Engineer: The target is a putative enzyme resulting in alteration of gene expression, from the Terrabacteria group.

Target sequence: MYNVPQAIGPYSPYRKAGTLLFTSGQLPIDPETNELEDTFTDQCKRSLMNIQSILEKENLKMEDVIKTTVLLKDLSDFDEVNRLFEDFFEEPYPARTAFEVSKLPKNAMIEIEAIAFLK

Starting nanobody: QVQLVETGGGLVQPGGSLRLSCTASGFKVDLNAMNWVRQAPGKGLEWLSGIIGPGGTTYYADSVKGRFTISRDNAKNTLYLQMNSLQPDDTAVYFCAKSRKFSPRYMGDLGNIEYWGQGTQVTVSS

In silico complex, binder last:
Amino acid sequence: MYNVPQAIGPYSPYRKAGTLLFTSGQLPIDPETNELEDTFTDQCKRSLMNIQSILEKENLKMEDVIKTTVLLKDLSDFDEVNRLFEDFFEEPYPARTAFEVSKLPKNAMIEIEAIAFLK
Amino acid sequence: QVQLVETGGGLVQPGGSLRLSCTASGFKVDLNAMNWVRQAPGKGLEWLSGIIGPGGTTYYADSVKGRFTISRDNAKNTLYLQMNSLQPDDTAVYFCAKSRKFSPRYMGDLGNIEYWGQGTQVTVSS
């Protein structure tokens, strides 16, 4: 059974509605240590992997993701997001919204949420 | 500086078991795709098994499926290969390896490996 970070407030890690699954925003927290990853690259990997772990609870894969929203502390990291998305997703890629925010919880550099299609 | 150090090789009789270990430094094994590969005497490299990401999804070549088990201990940053029912044709140098690309679609692609350990010898002989 794959781990996901525990909720730290009044929200669910994910919810299902009709043919869709919605994740909460995934901070780049290692679910075993409850710590943020150190570098942007490792943070982006961890957020995407936390999404992957949520999907696996419902026997879904990253190919079932149809939309992502990427919250960035610094938009200069966007090229690295693109590189990592090529590793985690295949064509057709999920639709994507990305933008810069003034602050994320725990001083994270990235937070990602996803919408996936239930099979 | 990336470093992969394999241990646990040795001499074993047919039907026996060994567990190989690979300690990684310079990166986290749970954020990467990790592999075991072997090279038998006079033969090319053969990919055996891989494990990807925090979820730990595992992959196996048909030649070892059911006999070998890849695992890891993230706290020790260490990769393992449990090898059971060993036969003489399992004799080889066994390498721990880190993939360049994370995606499962490159699993088993030796061209995707960017770092190799020095290898550990496994000899299966009566």
């Amino acid at each position: 059974m794959y781990n996901v970070p525990q909720a730290i407030g009044p929200y669910s890690p994910y919810r299902k509605a009709g043919t869709l699954l919605f994740t909460s925003g995934q901070l780049p927290i290692d679910p075993e240590t409850n710590e943020l990853e150190d570098t942007f690259t490792d943070q982006c990997k961890r957020s995407l992997m936390n999404i992957q772990s949520i999907l696996e609870k419902e026997n879904l894969k990253m190919e079932d993701v149809i939309k992502t929203t990427v919250l960035l502390k610094d938009l200069s990291d966007f090229d690295e997001v693109n590189r990592l998305f090529e590793d985690f997703f295949e064509e057709p890629y999920p639709a994507r919204t990305a933008f810069e925010v003034s602050k994320l919880p725990k001083n994270a550099m990235i937070e990602i949420e996803a919408i996936a299609f239930l099979k | 500086q990336v470093q992969l150090v394999e241990t646990g090789g040795g001499l074993v009789q047919p039907g026996g078991s060994l567990r190989l270990s690979c300690t990684a430094s310079g990166f986290k094994v749970d954020l990467n795709a990790m592999n075991w590969v072997r090279q038998a005497p006079g033969k090319g490299l053969e990919w055996l098994s891989g494990i990807i990401g925090p979820g730990g999804t595992t992959y196996y070549a048909d030649s070892v499926k059911g006999r070998f088990t890849i695992s890891r201990d993230n706290a020790k940053n260490t990769l393992y290969l449990q090898m059971n029912s060993l036969q003489p044709d399992d004799t080889a140098v066994y390498f721990c390896a880190k993939s360049r690309k994370f995606s499962p679609r490159y699993m088993g692609d030796l061209g995707n490996i960017e770092y190799w350990g020095q290898g550990t010898q496994v000899t299966v002989s009566s």

Analyst: All structures and binding outcomes here are computed predictions, not laboratory measurements.

Engineer: What does Gly55→Trp in the binder's CDR2 do?

Analyst: Predicted binding is about unchanged. Glycine only grazes target Tyr2, whereas tryptophan lies against the target's helical Gln52, Ser53 and Glu56. The added contact brings no clear benefit, so the start remains the incumbent.

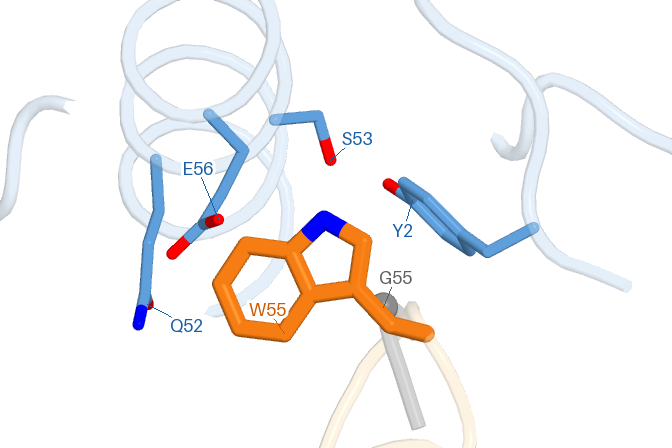
Gly55→Trp near target Tyr2, Gln52, Ser53 and Glu56, with the old side chain gray, the new one orange and target residues blue. Each close-up shows one of several predicted models, with close polar atoms joined by dashes; the text counts only contacts that most of the models share.

Engineer: And Leu31→Glu in CDR1 with Pro54→Phe in CDR2?

Analyst: That is a far poorer predicted binder. Leu31 nestles among target Glu37, Asp42, Lys45, Arg46 and Met49, and Pro54 also meets Met49. The variant cannot be placed reliably on the target. Burying a charge may be costly, but either edit could be responsible.

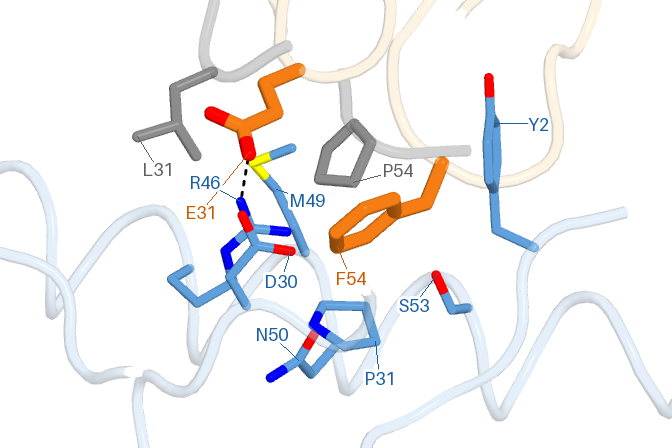
Leu31→Glu and Pro54→Phe near target Arg46, Met49 and Ser53.

Engineer: What about Arg105→Tyr in CDR3?

Analyst: It is predicted to diminish binding. Arginine forms a salt bridge with target Glu90 and a hydrogen bond to the Glu86 backbone. Tyrosine hardly reaches Glu90, suggesting that this acidic patch prefers a positive partner.

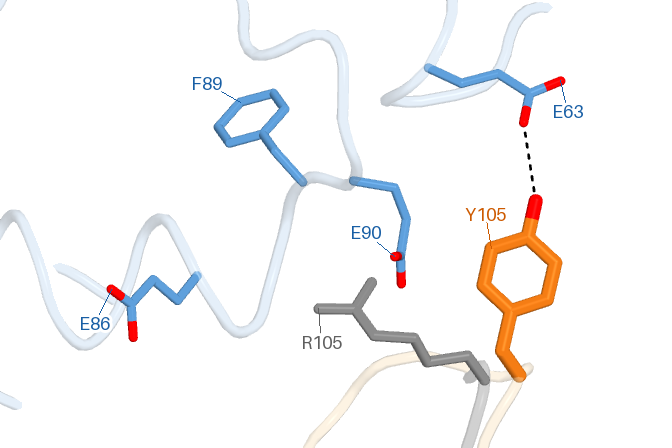
Arg105→Tyr beside target Glu86 and Glu90.

Engineer: How does Phe102→Asn, in the same loop, fare?

Analyst: It is computed to be favorable and joins the incumbent. Phenylalanine rests on target Met49 and Phe88, while asparagine only brushes Lys45, Asp87 and Phe88. Elsewhere, binder Pro54 gains target Gln52 and Ser53, and binder Ser103 hydrogen-bonds to Glu90, though binder Leu31 loses Glu37 and its backbone bond to Lys45. Removing the ring may let the nanobody settle differently.

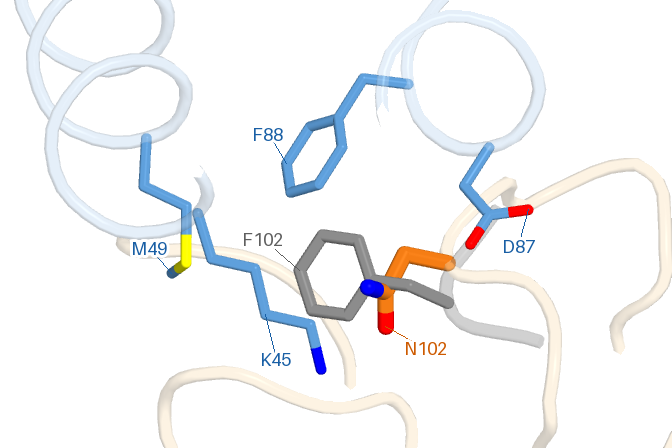
Phe102→Asn among target Lys45, Met49, Asp87 and Phe88.

Engineer: The next step combines Ser103→Asn and Tyr106→Trp in CDR3.

Analyst: The pair is predicted to boost binding, and both carry forward. Residue 103 trades a hydrogen bond with target Glu90 for bonds to Glu63 and the Phe88 backbone. Trp106 touches and hydrogen-bonds to Glu90, where tyrosine had no stable contact. Binder Arg100 and Lys101 gain salt bridges to target Asp87 and Glu90 respectively, while binder Arg105 loses its bridge to Glu90. Neither edit can be credited alone.

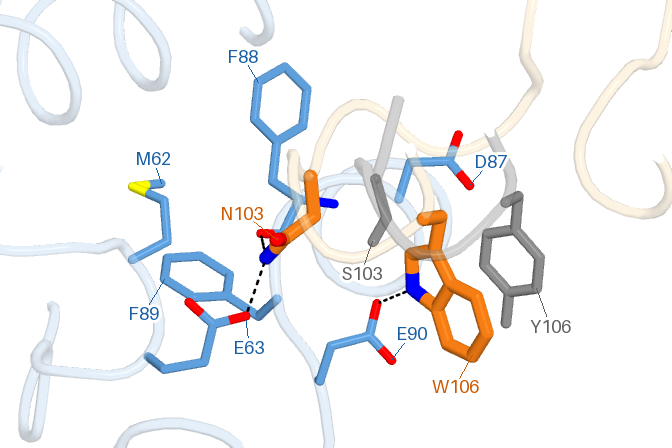
Ser103→Asn and Tyr106→Trp near target Glu63, Phe88 and Glu90.

Engineer: What happens with Asn102→His?

Analyst: It is computed to be neutral, so asparagine stays. Both residues touch target Phe88 and make a backbone-to-backbone hydrogen bond with Asp87. Histidine adds target Met49, but binder Asn103 loses its bond to Phe88, perhaps an even trade.

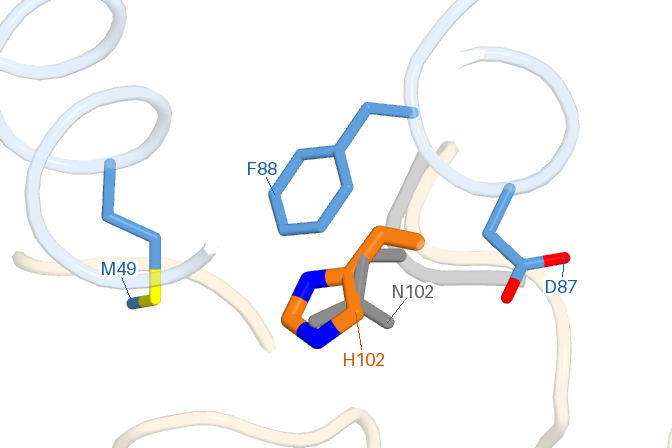
Asn102→His beside target Met49, Asp87 and Phe88.

Engineer: And Asn102→Tyr together with Arg105→Lys?

Analyst: This gives a poorer predicted binder. Tyrosine adds contact with target Lys45 and Met49, while lysine keeps Glu90 but lacks arginine's current salt bridge to target Glu63. Binder Pro54 also leaves target Gln52 and Ser53. This step cannot separate the edits' effects.

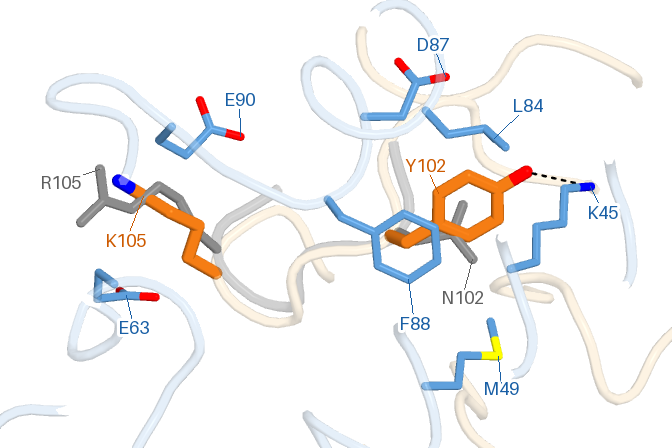
Asn102→Tyr and Arg105→Lys near target Lys45, Met49, Glu63 and Glu90.

Engineer: What of Gly53→Lys and Gly55→Ser in CDR2?

Analyst: Together they are computed to be unfavorable. The glycines scarcely meet the target. Lysine pairs with target Glu32 and touches Met49, and serine's backbone hydrogen-bonds to Glu56. These gains don't explain the result; the loop may need glycine's backbone freedom.

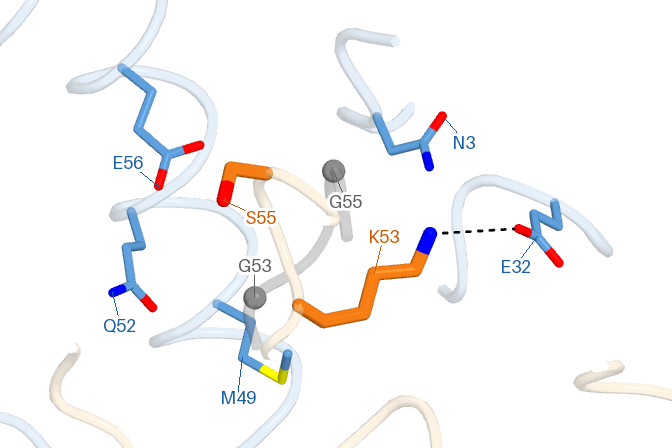
Gly53→Lys and Gly55→Ser near target Glu32, Met49 and Glu56.

Engineer: And Pro54→Met, between them?

Analyst: Predicted binding holds level, and proline stays. Methionine keeps target Met49 and exchanges Gln52 and Ser53 for Pro31 and Arg46, apparently an equivalent resting place for a nonpolar side chain.

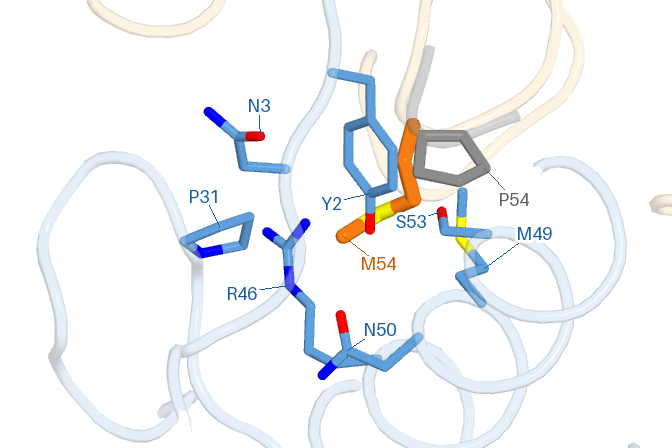
Pro54→Met among target Pro31, Arg46, Met49 and Ser53.

Engineer: Back in CDR3, what does Asn103→Arg do?

Analyst: The edit is predicted to diminish binding. Arginine keeps the bond to target Phe88's backbone, lies along Phe88, Phe89 and Glu90, and forms salt bridges with Glu63 and Glu90. Binder Arg105 regains its Glu90 bridge as Lys101 loses its own. The positive side chains may be competing for that carboxylate.

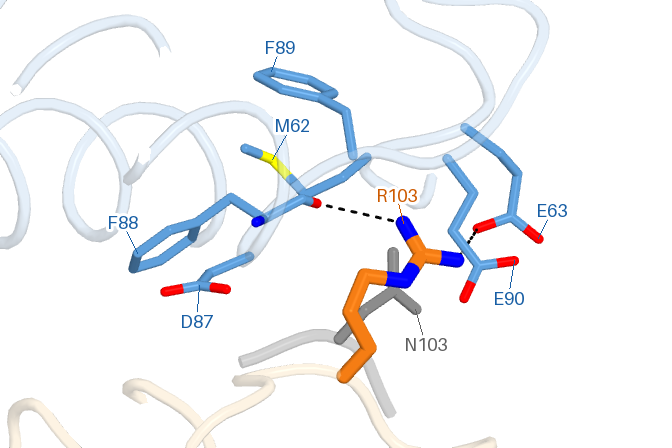
Asn103→Arg beside target Glu63, Phe88, Phe89 and Glu90.

Engineer: How about Leu31→Phe with Asn102→Met?

Analyst: They are computed to be strongly unfavorable. Phenylalanine keeps leucine's partners and adds target Glu37, and methionine preserves the backbone bond to target Asp87. Binder Pro54, however, loses Gln52 and Ser53. Extra bulk at either site may shift the nanobody, though the contacts hardly explain so large a drop.

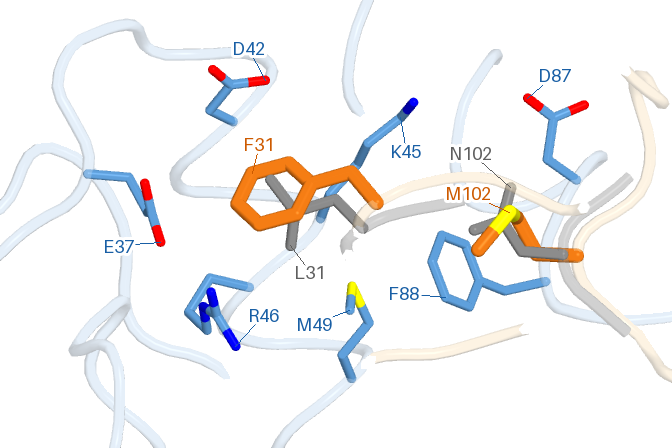
Leu31→Phe and Asn102→Met near target Glu37, Lys45, Asp87 and Phe88.

Engineer: What if Asn102→Tyr accompanies Asn103→Arg?

Analyst: The result is a poorer predicted binder. Tyrosine adds target Met49, and arginine bridges to Glu63 and Glu90 but lacks asparagine's bond to the Phe88 backbone. Binder Arg100 and Lys101 lose their salt bridges, which may offset the gains.

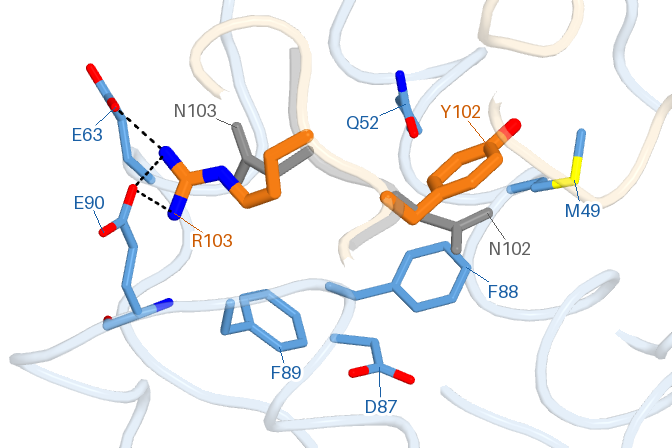
Asn102→Tyr and Asn103→Arg near target Met49, Glu63, Phe88 and Glu90.

Engineer: And Asn103→Phe?

Analyst: It is predicted to diminish binding sharply. Asparagine's hydrogen bonds give way to a ring against target Phe88, Phe89 and Glu90, and the Glu90 salt bridge passes from binder Lys101 to Arg105. The rigid ring may fit badly where the target's helix turns into a loop.

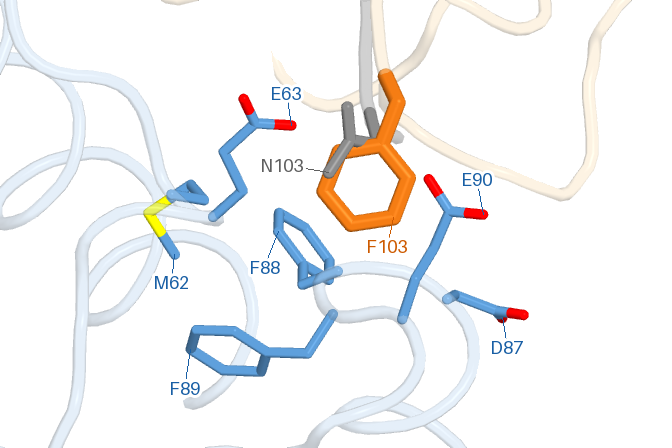
Asn103→Phe beside target Phe88, Phe89 and Glu90.

Engineer: What comes of the charge reversal Asp30→Lys in CDR1?

Analyst: Predicted binding is much the same, and the incumbent stands. The binder's aspartate pairs with target Arg46 but sits near the target's own Asp30. Lysine pairs with target Asp30 and Glu37 but sits near Arg46. On this mixed surface, either charge seems to bring both attraction and repulsion.

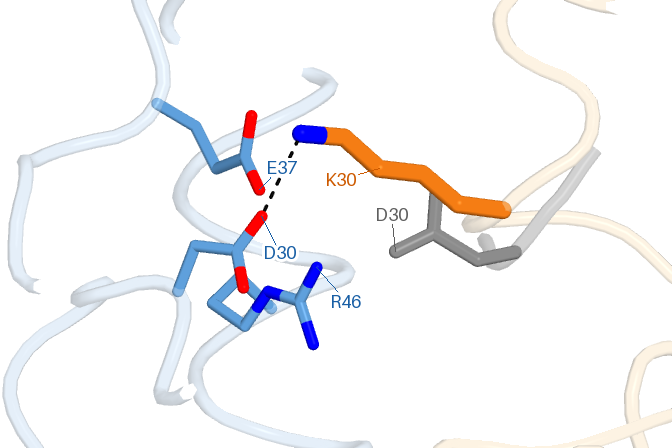
Binder Asp30→Lys among target Asp30, Glu37 and Arg46.

Engineer: What does Asn102→Tyr do by itself?

Analyst: It is computed to be unfavorable. Tyrosine keeps asparagine's contacts, hydrogen-bonds to target Lys45 and reaches Met49. Yet binder Pro54 loses Gln52 and Ser53, and binder Asn103 loses its bond to Phe88. As with phenylalanine, a large ring here seems to cost contacts elsewhere, while the smaller histidine is tolerated.

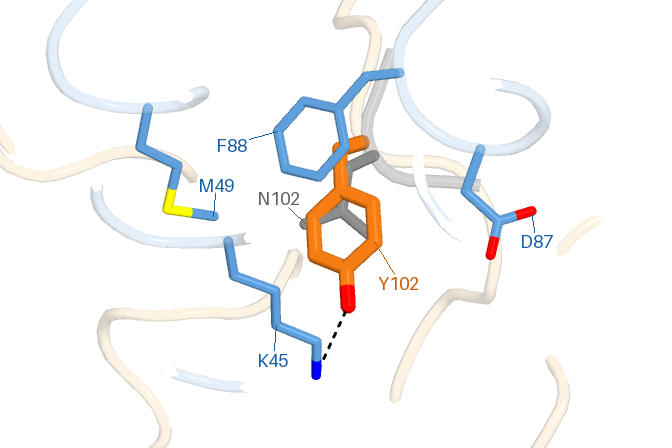
Asn102→Tyr among target Lys45, Met49, Asp87 and Phe88.

Engineer: And Asn103→Ile?

Analyst: This is a better predicted binder and becomes the incumbent. Isoleucine replaces the hydrogen bonds with close contact along target Asp87, Phe88, Phe89 and Glu90. Binder Arg105 regains its Glu90 salt bridge, while Arg100 and Lys101 lose their bridges. Phenylalanine and arginine touch much the same stretch, so isoleucine's compact, branched shape probably makes the difference.

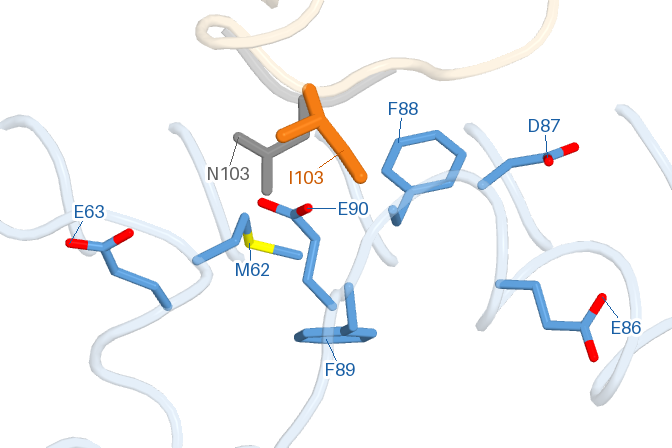
Asn103→Ile beside target Asp87, Phe88, Phe89 and Glu90.

Engineer: What about Pro54→Leu in CDR2 with Arg100→His in CDR3?

Analyst: That step is predicted to diminish binding. Leucine keeps target Met49 but swaps Gln52 and Ser53 for Asn50. Histidine, like arginine, only skims target Asp87, and binder Lys28 loses its salt bridge to target Asp30. Either edit could carry the cost.

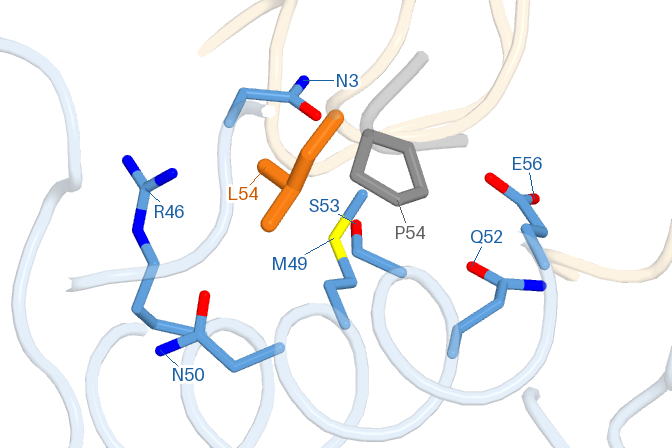
Pro54→Leu near target Met49, Asn50, Gln52 and Ser53.

Engineer: Which design is best overall?

Analyst: The one carrying Phe102→Asn, Ser103→Ile and Tyr106→Trp. It is a far better predicted binder than the start, with a confidently modelled interface.

Its sequence: QVQLVETGGGLVQPGGSLRLSCTASGFKVDLNAMNWVRQAPGKGLEWLSGIIGPGGTTYYADSVKGRFTISRDNAKNTLYLQMNSLQPDDTAVYFCAKSRKNIPRWMGDLGNIEYWGQGTQVTVSS

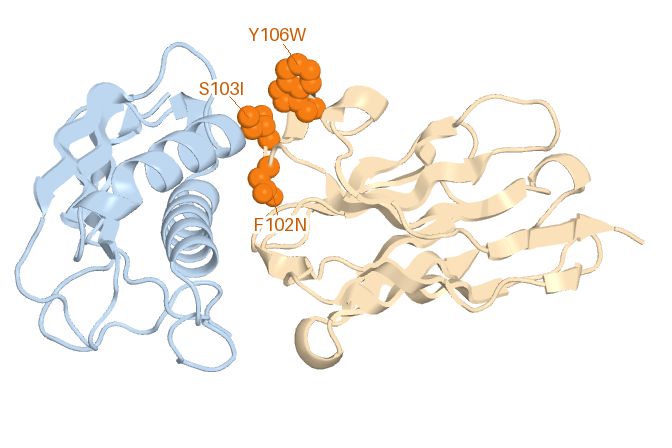
The whole final complex, with the target pale blue, the binder pale orange and side chains that differ from the start as orange spheres.

Engineer: So what does this target want from a binder?

Analyst: The predictions favor a CDR3 fitted to the target's stretch from Glu86 to Glu90. That means a modest polar residue at 102, asparagine or histidine, and a compact hydrophobic isoleucine at 103. Arg105 and Trp106 engage target Glu90, although tryptophan's contribution is never isolated.

Along the target's helix from Asp42 to Ser53, they favor keeping the binder's nonpolar Leu31 and Pro54, with methionine tolerated at 54. Binder Lys28 and Asn32 supply salt bridges and a hydrogen bond but are never varied, and binder position 30 accepts either charge.

They disfavor phenylalanine or tyrosine at 102, phenylalanine or arginine at 103, tyrosine at 105, and Lys53 paired with Ser55. Added contacts alone are a poor guide, since bulkier residues often gain them while other parts of the binder lose theirs.